User: The target is a coat protein from Paenibacillus, possibly just one domain of it, and the binder is a 69-residue minibinder with three helices.

Target sequence: MSMKRNSSRVFTSSRKLQFSRATTSSGKTKGTPVKSSRKFQKCCSGRTRKSYSRAVYSTGILRRNPGTNFALVDLVNLGYKNALRMCVQVFDWSSGLPVALKVSPCNTTKCFVPLAPGTSNFVYADVSSVSYKYEVRISRSTANRNVILNVFGLSKEPLTPQTGNNVLQHALVRIK

Starting binder: DEELMKEIKELAKEFKREYRELLKNSKGKSDEEQRYLEHALEFKYLNEGAELFGDEDALDIFLQMMFEQ

Predicted structure:
Amino acid sequence: MSMKRNSSRVFTSSRKLQFSRATTSSGKTKGTPVKSSRKFQKCCSGRTRKSYSRAVYSTGILRRNPGTNFALVDLVNLGYKNALRMCVQVFDWSSGLPVALKVSPCNTTKCFVPLAPGTSNFVYADVSSVSYKYEVRISRSTANRNVILNVFGLSKEPLTPQTGNNVLQHALVRIK
Amino acid sequence: DEELMKEIKELAKEFKREYRELLKNSKGKSDEEQRYLEHALEFKYLNEGAELFGDEDALDIFLQMMFEQ
Repeated sequence: MSMKRNSSRVFTSSRKLQFSRATTSSGKTKGTPVKSSRKFQKCCSGRTRKSYSRAVYSTGILRRNPGTNFALVDLVNLGYKNALRMCVQVFDWSSGLPVALKVSPCNTTKCFVPLAPGTSNFVYADVSSVSYKYEVRISRSTANRNVILNVFGLSKEPLTPQTGNNVLQHALVRIK
Repeated sequence: DEELMKEIKELAKEFKREYRELLKNSKGKSDEEQRYLEHALEFKYLNEGAELFGDEDALDIFLQMMFEQ
């Protein structure tokens, strides 16, 4: 689907409901009974090292432009066959220590992003209350090179990229 | 391991059931609204899986099952 979930979405059209969709997915809609199997989750991954093939990319610490209300990550799976996932985190560094922020639409501090083949998606954090500086981190598989990752600092209506707070894929720094 | 795989399959089955319902209820919705709801469902289940399964390989297996077919 060519227009599905592309990064060109804007808040003032029906696509602007994207941020609303992101916020409405508040995360806790169906609390299945707590599965006490958290400790048992290790049994599957402990036998292989394929998960070590994930890398973490960082914007570095960005001085917040006063106009920046959202830190948005646009993500594209350019592949035609396999679904991908990425994990996005945003940290407020204003105190000198990292404070994790909630990322929409997950409403968690670690947001896992599904990407069907040939599709785009985006996630964002409200950074309007960040006093000085923040960082965006994206975790992904190193085995898949057919991806696009761009980070934008956006104002609020219109969603306009703010000087100094945009980091295109080639400027992301691998930190793990 | 067998119990974890059963849990993964069960969650994937729940996702597919809701996804089919979403497709059945698509009349009267714009394409944009329909895709929005599909993405919301995908986010919901992937993040629930991440919380429940707790490791990268299990989550990758679940992701594969979510998008099968």

What is the site like?

Advisor: It centers on target strands carrying F112, V113, P114 and V123, with P105 and C106 in a nearby loop. This largely nonpolar surface is bordered by the target's R54 and R85, and the binder meets it mainly with helices 2 and 3. All structures and outcomes here are model predictions, untested by experiment.

User: Each trial changes binder residues in the parent, the best design so far. What happens with K44->T and L59->W?

Advisor: The pair is strongly disfavored by the calculation, and no reliable pose emerges. In the parent, K44 on helix 2 has no lasting target contact, while L59 on helix 3 rests against the target's R85 and F112. Tryptophan may be too bulky there, but either swap could be responsible.

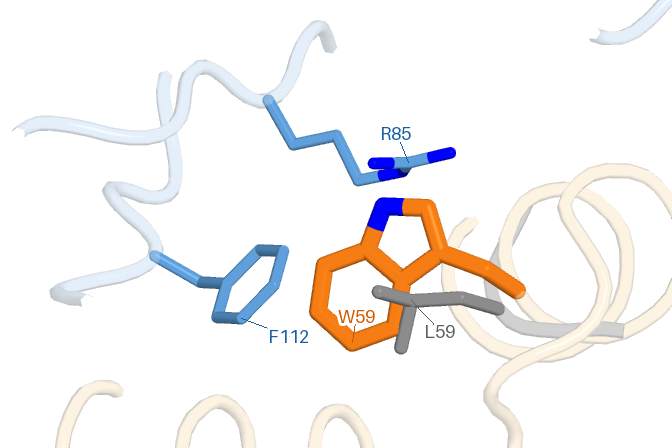
L59->W is overlaid on the parent's pose near target R85 and F112, with the old side chain gray, the new one orange and target residues blue. Dashes in these pictures mark polar contacts in a single prediction; the text goes by what most predictions agree on, which may be fewer bonds.

User: What about F53->K with D55->Q?

Advisor: The calculation strongly disfavors them. F53, on helix 2, grazes target Q41, and D55, in the following loop, brushes target Q41, C44 and S45. Neither replacement holds a contact, and the binder shifts, bringing its L63 against target P114. Such faint lost contacts explain little, though removing an aromatic ring and a loop aspartate might unsettle the binder's own turn.

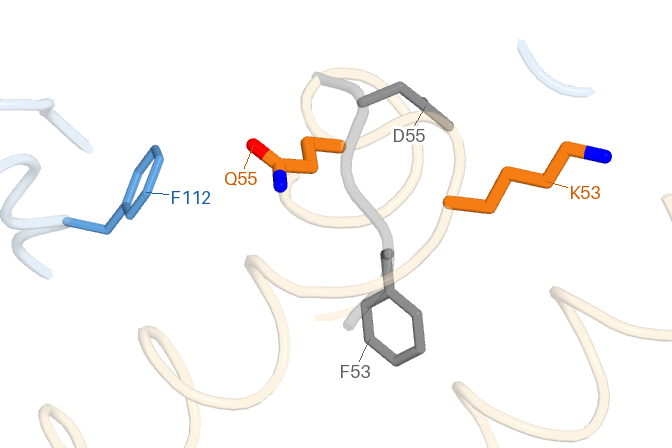
F53->K and D55->Q appear with target F112, the old binder overlaid on the new pose.

User: And L37->V with D57->E?

Advisor: This trial comes out about level, so the parent stays. Position 37 on helix 2 makes no regular target contact with either side chain. On helix 3, D57 skims target C44, S45, T48 and S51, whereas E57 skims target Y52 in a shifted pose. Both swaps are conservative and peripheral, which may be why they matter little.

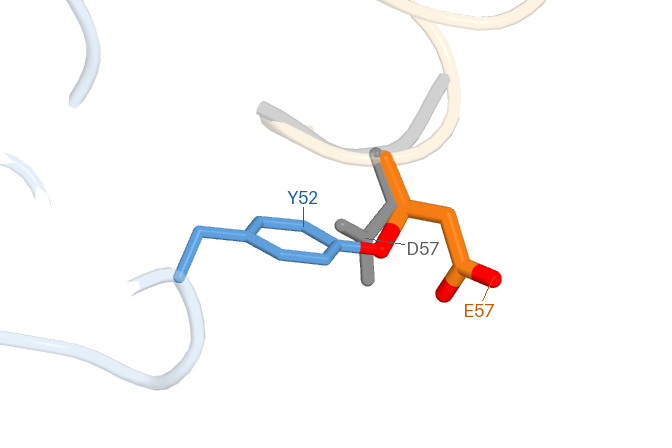
D57->E appears with target Y52, the old binder overlaid on the new pose.

User: How do F43->E and L46->F fare?

Advisor: They are heavily disfavored, leaving no dependable pose. Both sit on helix 2, where F43 nestles among target P105, C106, C111, V113, P114, N121 and V123, and L46 covers target R85, F112, V113 and P114. Burying a charge in that greasy patch is probably costly, and a ring at 46 may crowd it, but the effects cannot be separated.

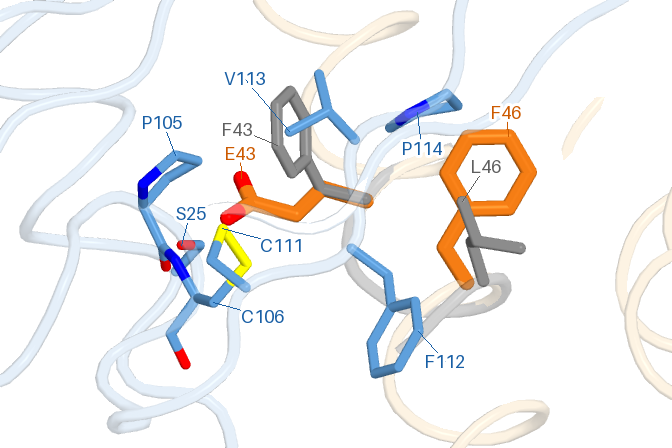
F43->E and L46->F are overlaid on the parent's pose near target P105, C106 and C111 through P114.

User: What does K44->L do alone?

Advisor: It is strongly disfavored by the calculation, with no trustworthy pose. K44 has no persistent contact with the target, so contacts don't explain this. The result also means that W59 cannot simply be blamed for the first trial, which removed this lysine too.

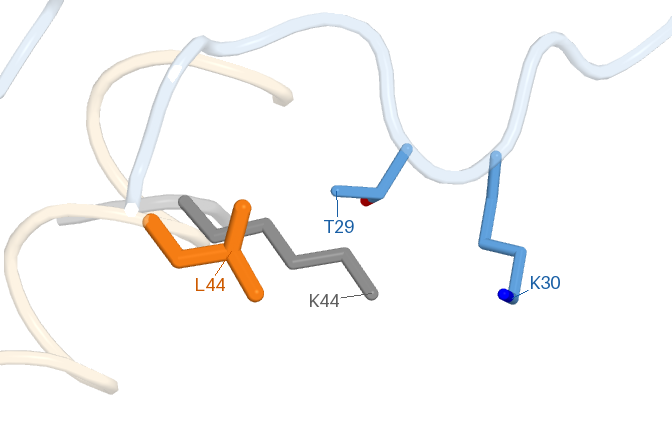
K44->L is overlaid on the parent's pose near target T29 and K30.

User: And H39->Q?

Advisor: This swap is favored by the calculation and carries forward into a new parent. H39, on helix 2, leans on target N121. Glutamine keeps that contact and, as the pose adjusts, adds a hydrogen bond to the backbone of target S120. Its flexible amide plausibly reaches a backbone group that the stiffer ring cannot.

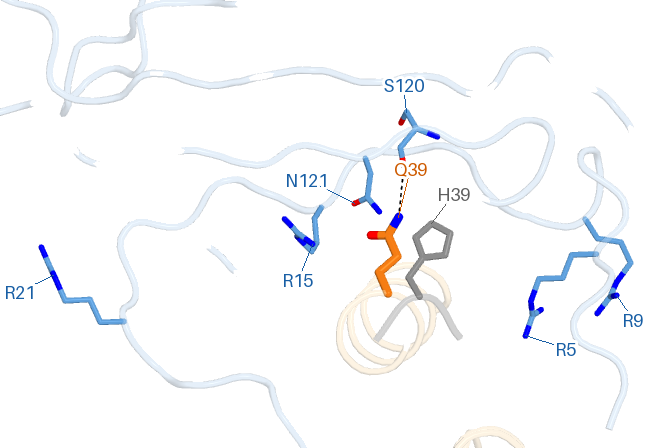
H39->Q is shown with target residues including S120 and N121.

User: What comes of A50->L with Q64->D?

Advisor: The calculation disfavors them by a wide margin. Position 50 on helix 2 still touches target F112, and position 64 on helix 3 still hydrogen-bonds to the backbone of target A83, but the binder moves. Its L52 gains contact with target P33 and its E56 with target R85. Meanwhile its E42 leaves target P114, its L46 leaves target R85, and its N47 loses a hydrogen bond to the backbone of target F112. The larger leucine may pry helix 2 away, although the new aspartate could contribute.

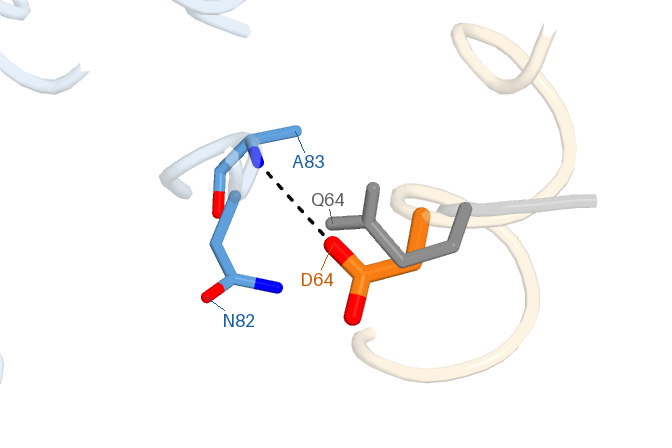
Q64->D is shown with target N82 and A83.

User: How about N47->I with Q69->V?

Advisor: That combination is strongly disfavored, and the binder has no convincing placement. Q69, at the binder's tail, makes no lasting target contact. N47, on helix 2, touches target C106 and F112 and bonds to the F112 backbone. Isoleucine's side chain cannot make that hydrogen bond, so it is the likelier cause, though it is not isolated.

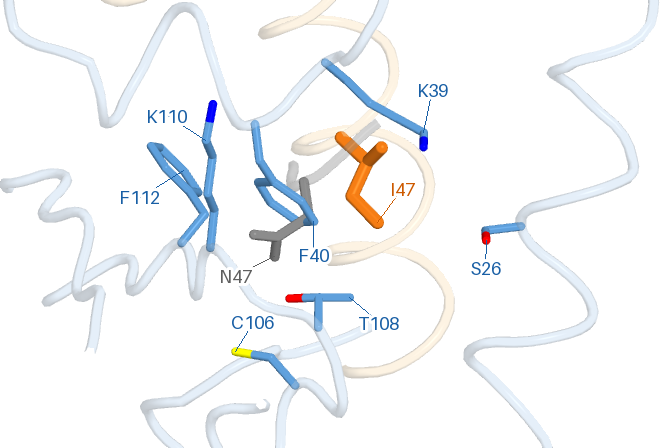
N47->I is shown with target residues including C106, K110 and F112.

User: What does L23->I change?

Advisor: The calculation is essentially indifferent, and the swap is not kept. The pose shifts, but neither side chain at this helix 1 position engages the target, and the two are similar in size and chemistry.

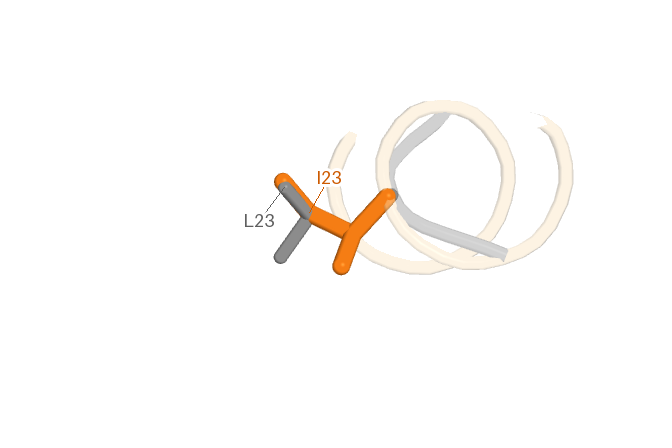
L23->I appears with the old binder overlaid on the new pose and no target residue near enough to draw.

User: And L41->Y with N47->L?

Advisor: These are sharply disfavored by the calculation, with no reliable pose. L41, on helix 2, has no regular target contact, while N47 again gives up the amide that bonds to the backbone of target F112. Both nonpolar replacements at 47 fare poorly, suggesting that the bond matters, although each comes with another swap.

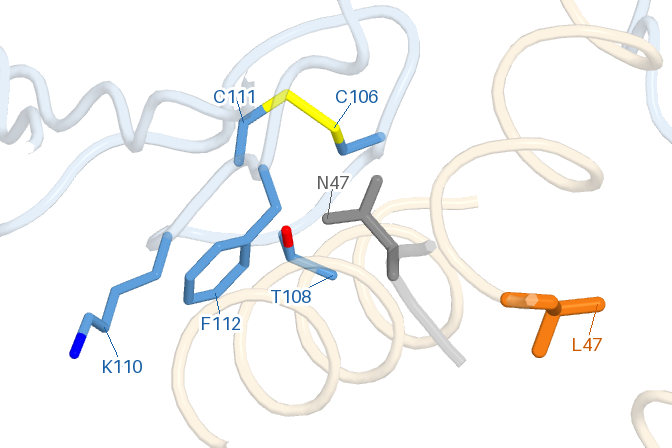
N47->L is overlaid on the parent's pose near target residues including C106, C111 and F112.

User: What happens with L4->I and E56->D?

Advisor: The calculation favors the pair, and both swaps join the parent. On helix 1, L4 only grazes target R38, whereas I4 settles against target F40. In the loop before helix 3, the shorter D56 keeps its backbone hydrogen bond to target R85 but gives up E56's salt bridge to R85 and contact with target R54.

As the pose shifts, the binder's neighboring D55 forms salt bridges with both arginines and touches target F112. The gain could come from this rearranged charge pairing, the new nonpolar contact, or both.

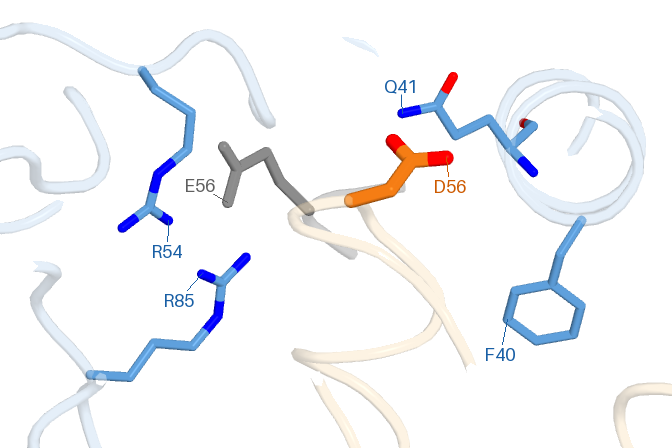
E56->D is shown with target F40, Q41, R54 and R85.

User: What about E7->M with K44->L?

Advisor: They are strongly disfavored, and no credible pose results. E7, on helix 1, has no sustained target contact, and K44 now just brushes target S25. Since K44->L alone does similar harm to an earlier parent, it is the natural suspect, though so faint a contact hardly explains why.

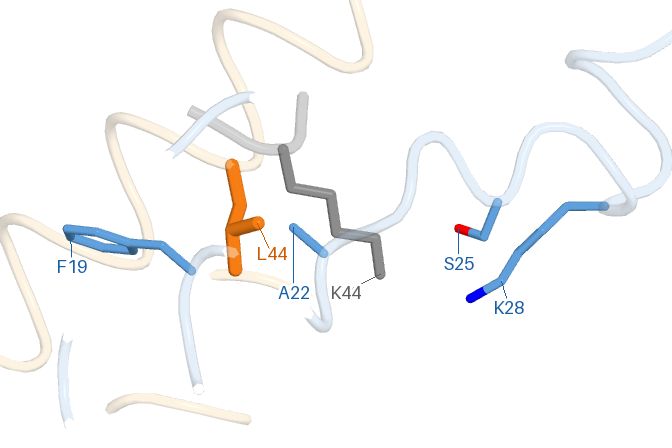
K44->L is overlaid on the parent's pose near target F19, A22, S25 and K28.

User: And E51->H with F67->N?

Advisor: This trial is heavily disfavored by the calculation and yields no dependable pose. E51, on helix 2, holds no target contact, but F67 on helix 3 lies across target A83, P114 and A116. A small polar asparagine would cover that nonpolar patch poorly, which is a likely explanation, though H51 may share the blame.

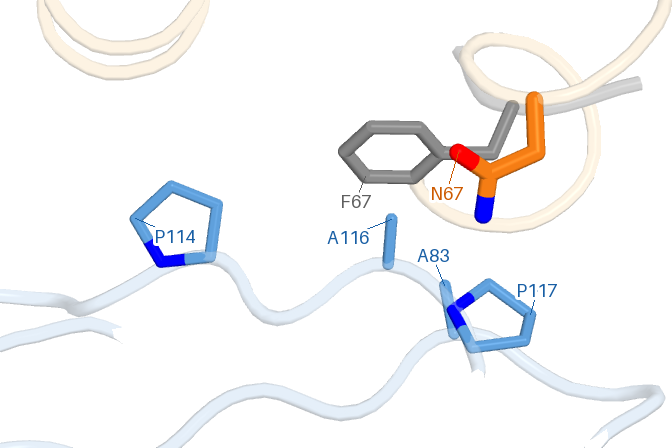
F67->N is overlaid on the parent's pose near target A83, P114, A116 and P117.

User: How do A40->T and E48->K do?

Advisor: They are neither favored nor disfavored, so the parent stands. The pose moves, but neither helix 2 position holds a target contact before or after, which may be why even a charge reversal is tolerated.

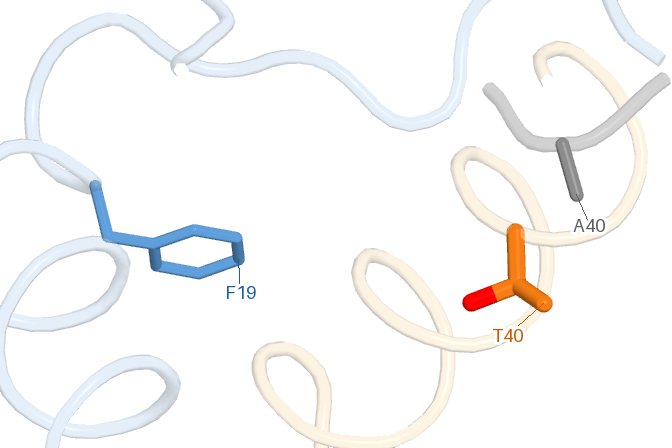
A40->T is shown with target F19.

User: And A40->T with F43->I?

Advisor: The calculation rates this about even with the parent, and neither swap is kept. I43 retains target P105, C106 and P114 but no longer reaches C111, V113, N121 or V123, while T40 now touches target P105. In the shifted pose, binder Y36, Q39 and L63 gain contacts with target F122, N121 and P114, respectively. Binder E42 loses target P114, L46 loses target R85, and D55 loses its salt bridge to target R54.

These gains and losses may cancel. Given the earlier trial with glutamate, position 43 seems to need nonpolar character more than a ring as such.

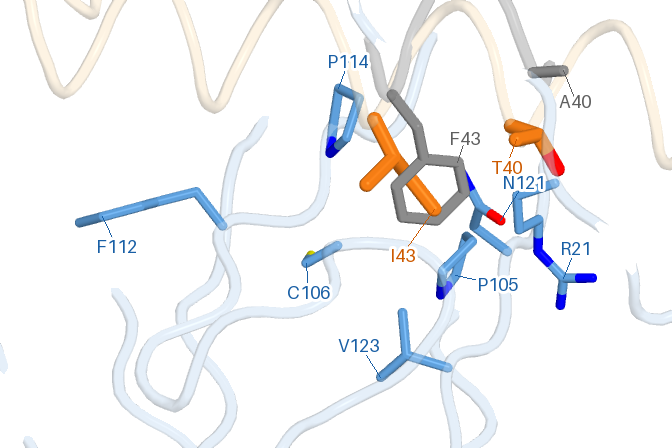
F43->I and A40->T are shown with target residues including P105, C106, P114, N121 and V123.

User: Which design comes out best overall?

Advisor: It is the one carrying L4->I, H39->Q and E56->D, which the calculation favors over the start and models with a confident interface.

Final binder: DEEIMKEIKELAKEFKREYRELLKNSKGKSDEEQRYLEQALEFKYLNEGAELFGDDDALDIFLQMMFEQ

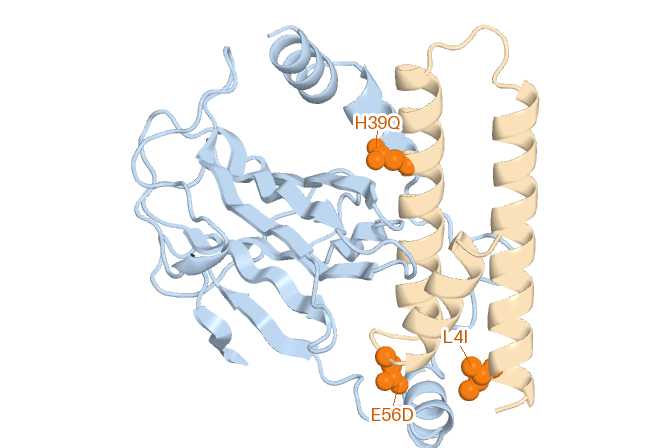
The whole final complex shows the target in pale blue, the binder in pale orange and side chains that differ from the start as orange spheres.

User: So what does this target want from a binder?

Advisor: The predictions favor nonpolar side chains at binder positions 43, 46, 59, 63 and 67, covering the target from P105 and C106 across F112 through P114 to A83 and A116. A small A50 sits against target F112, and I4 meets target F40.

Around that core, they favor amides that hydrogen-bond to the target's backbone: Q39 to S120, N47 to F112 and Q64 to A83. Of these, only Q39 is supported by an isolated swap. The binder's acidic D55 pairs with target R54 and R85, and its D60 with R85, while the backbone of D56 also holds R85.

The predictions argue for keeping binder K44, despite its scant contact. With less certainty, because the swaps come in pairs, they argue against charged or polar residues at 43 and 67, nonpolar ones at 47, extra bulk at 46, 50 and 59, and replacing F53 and D55 together.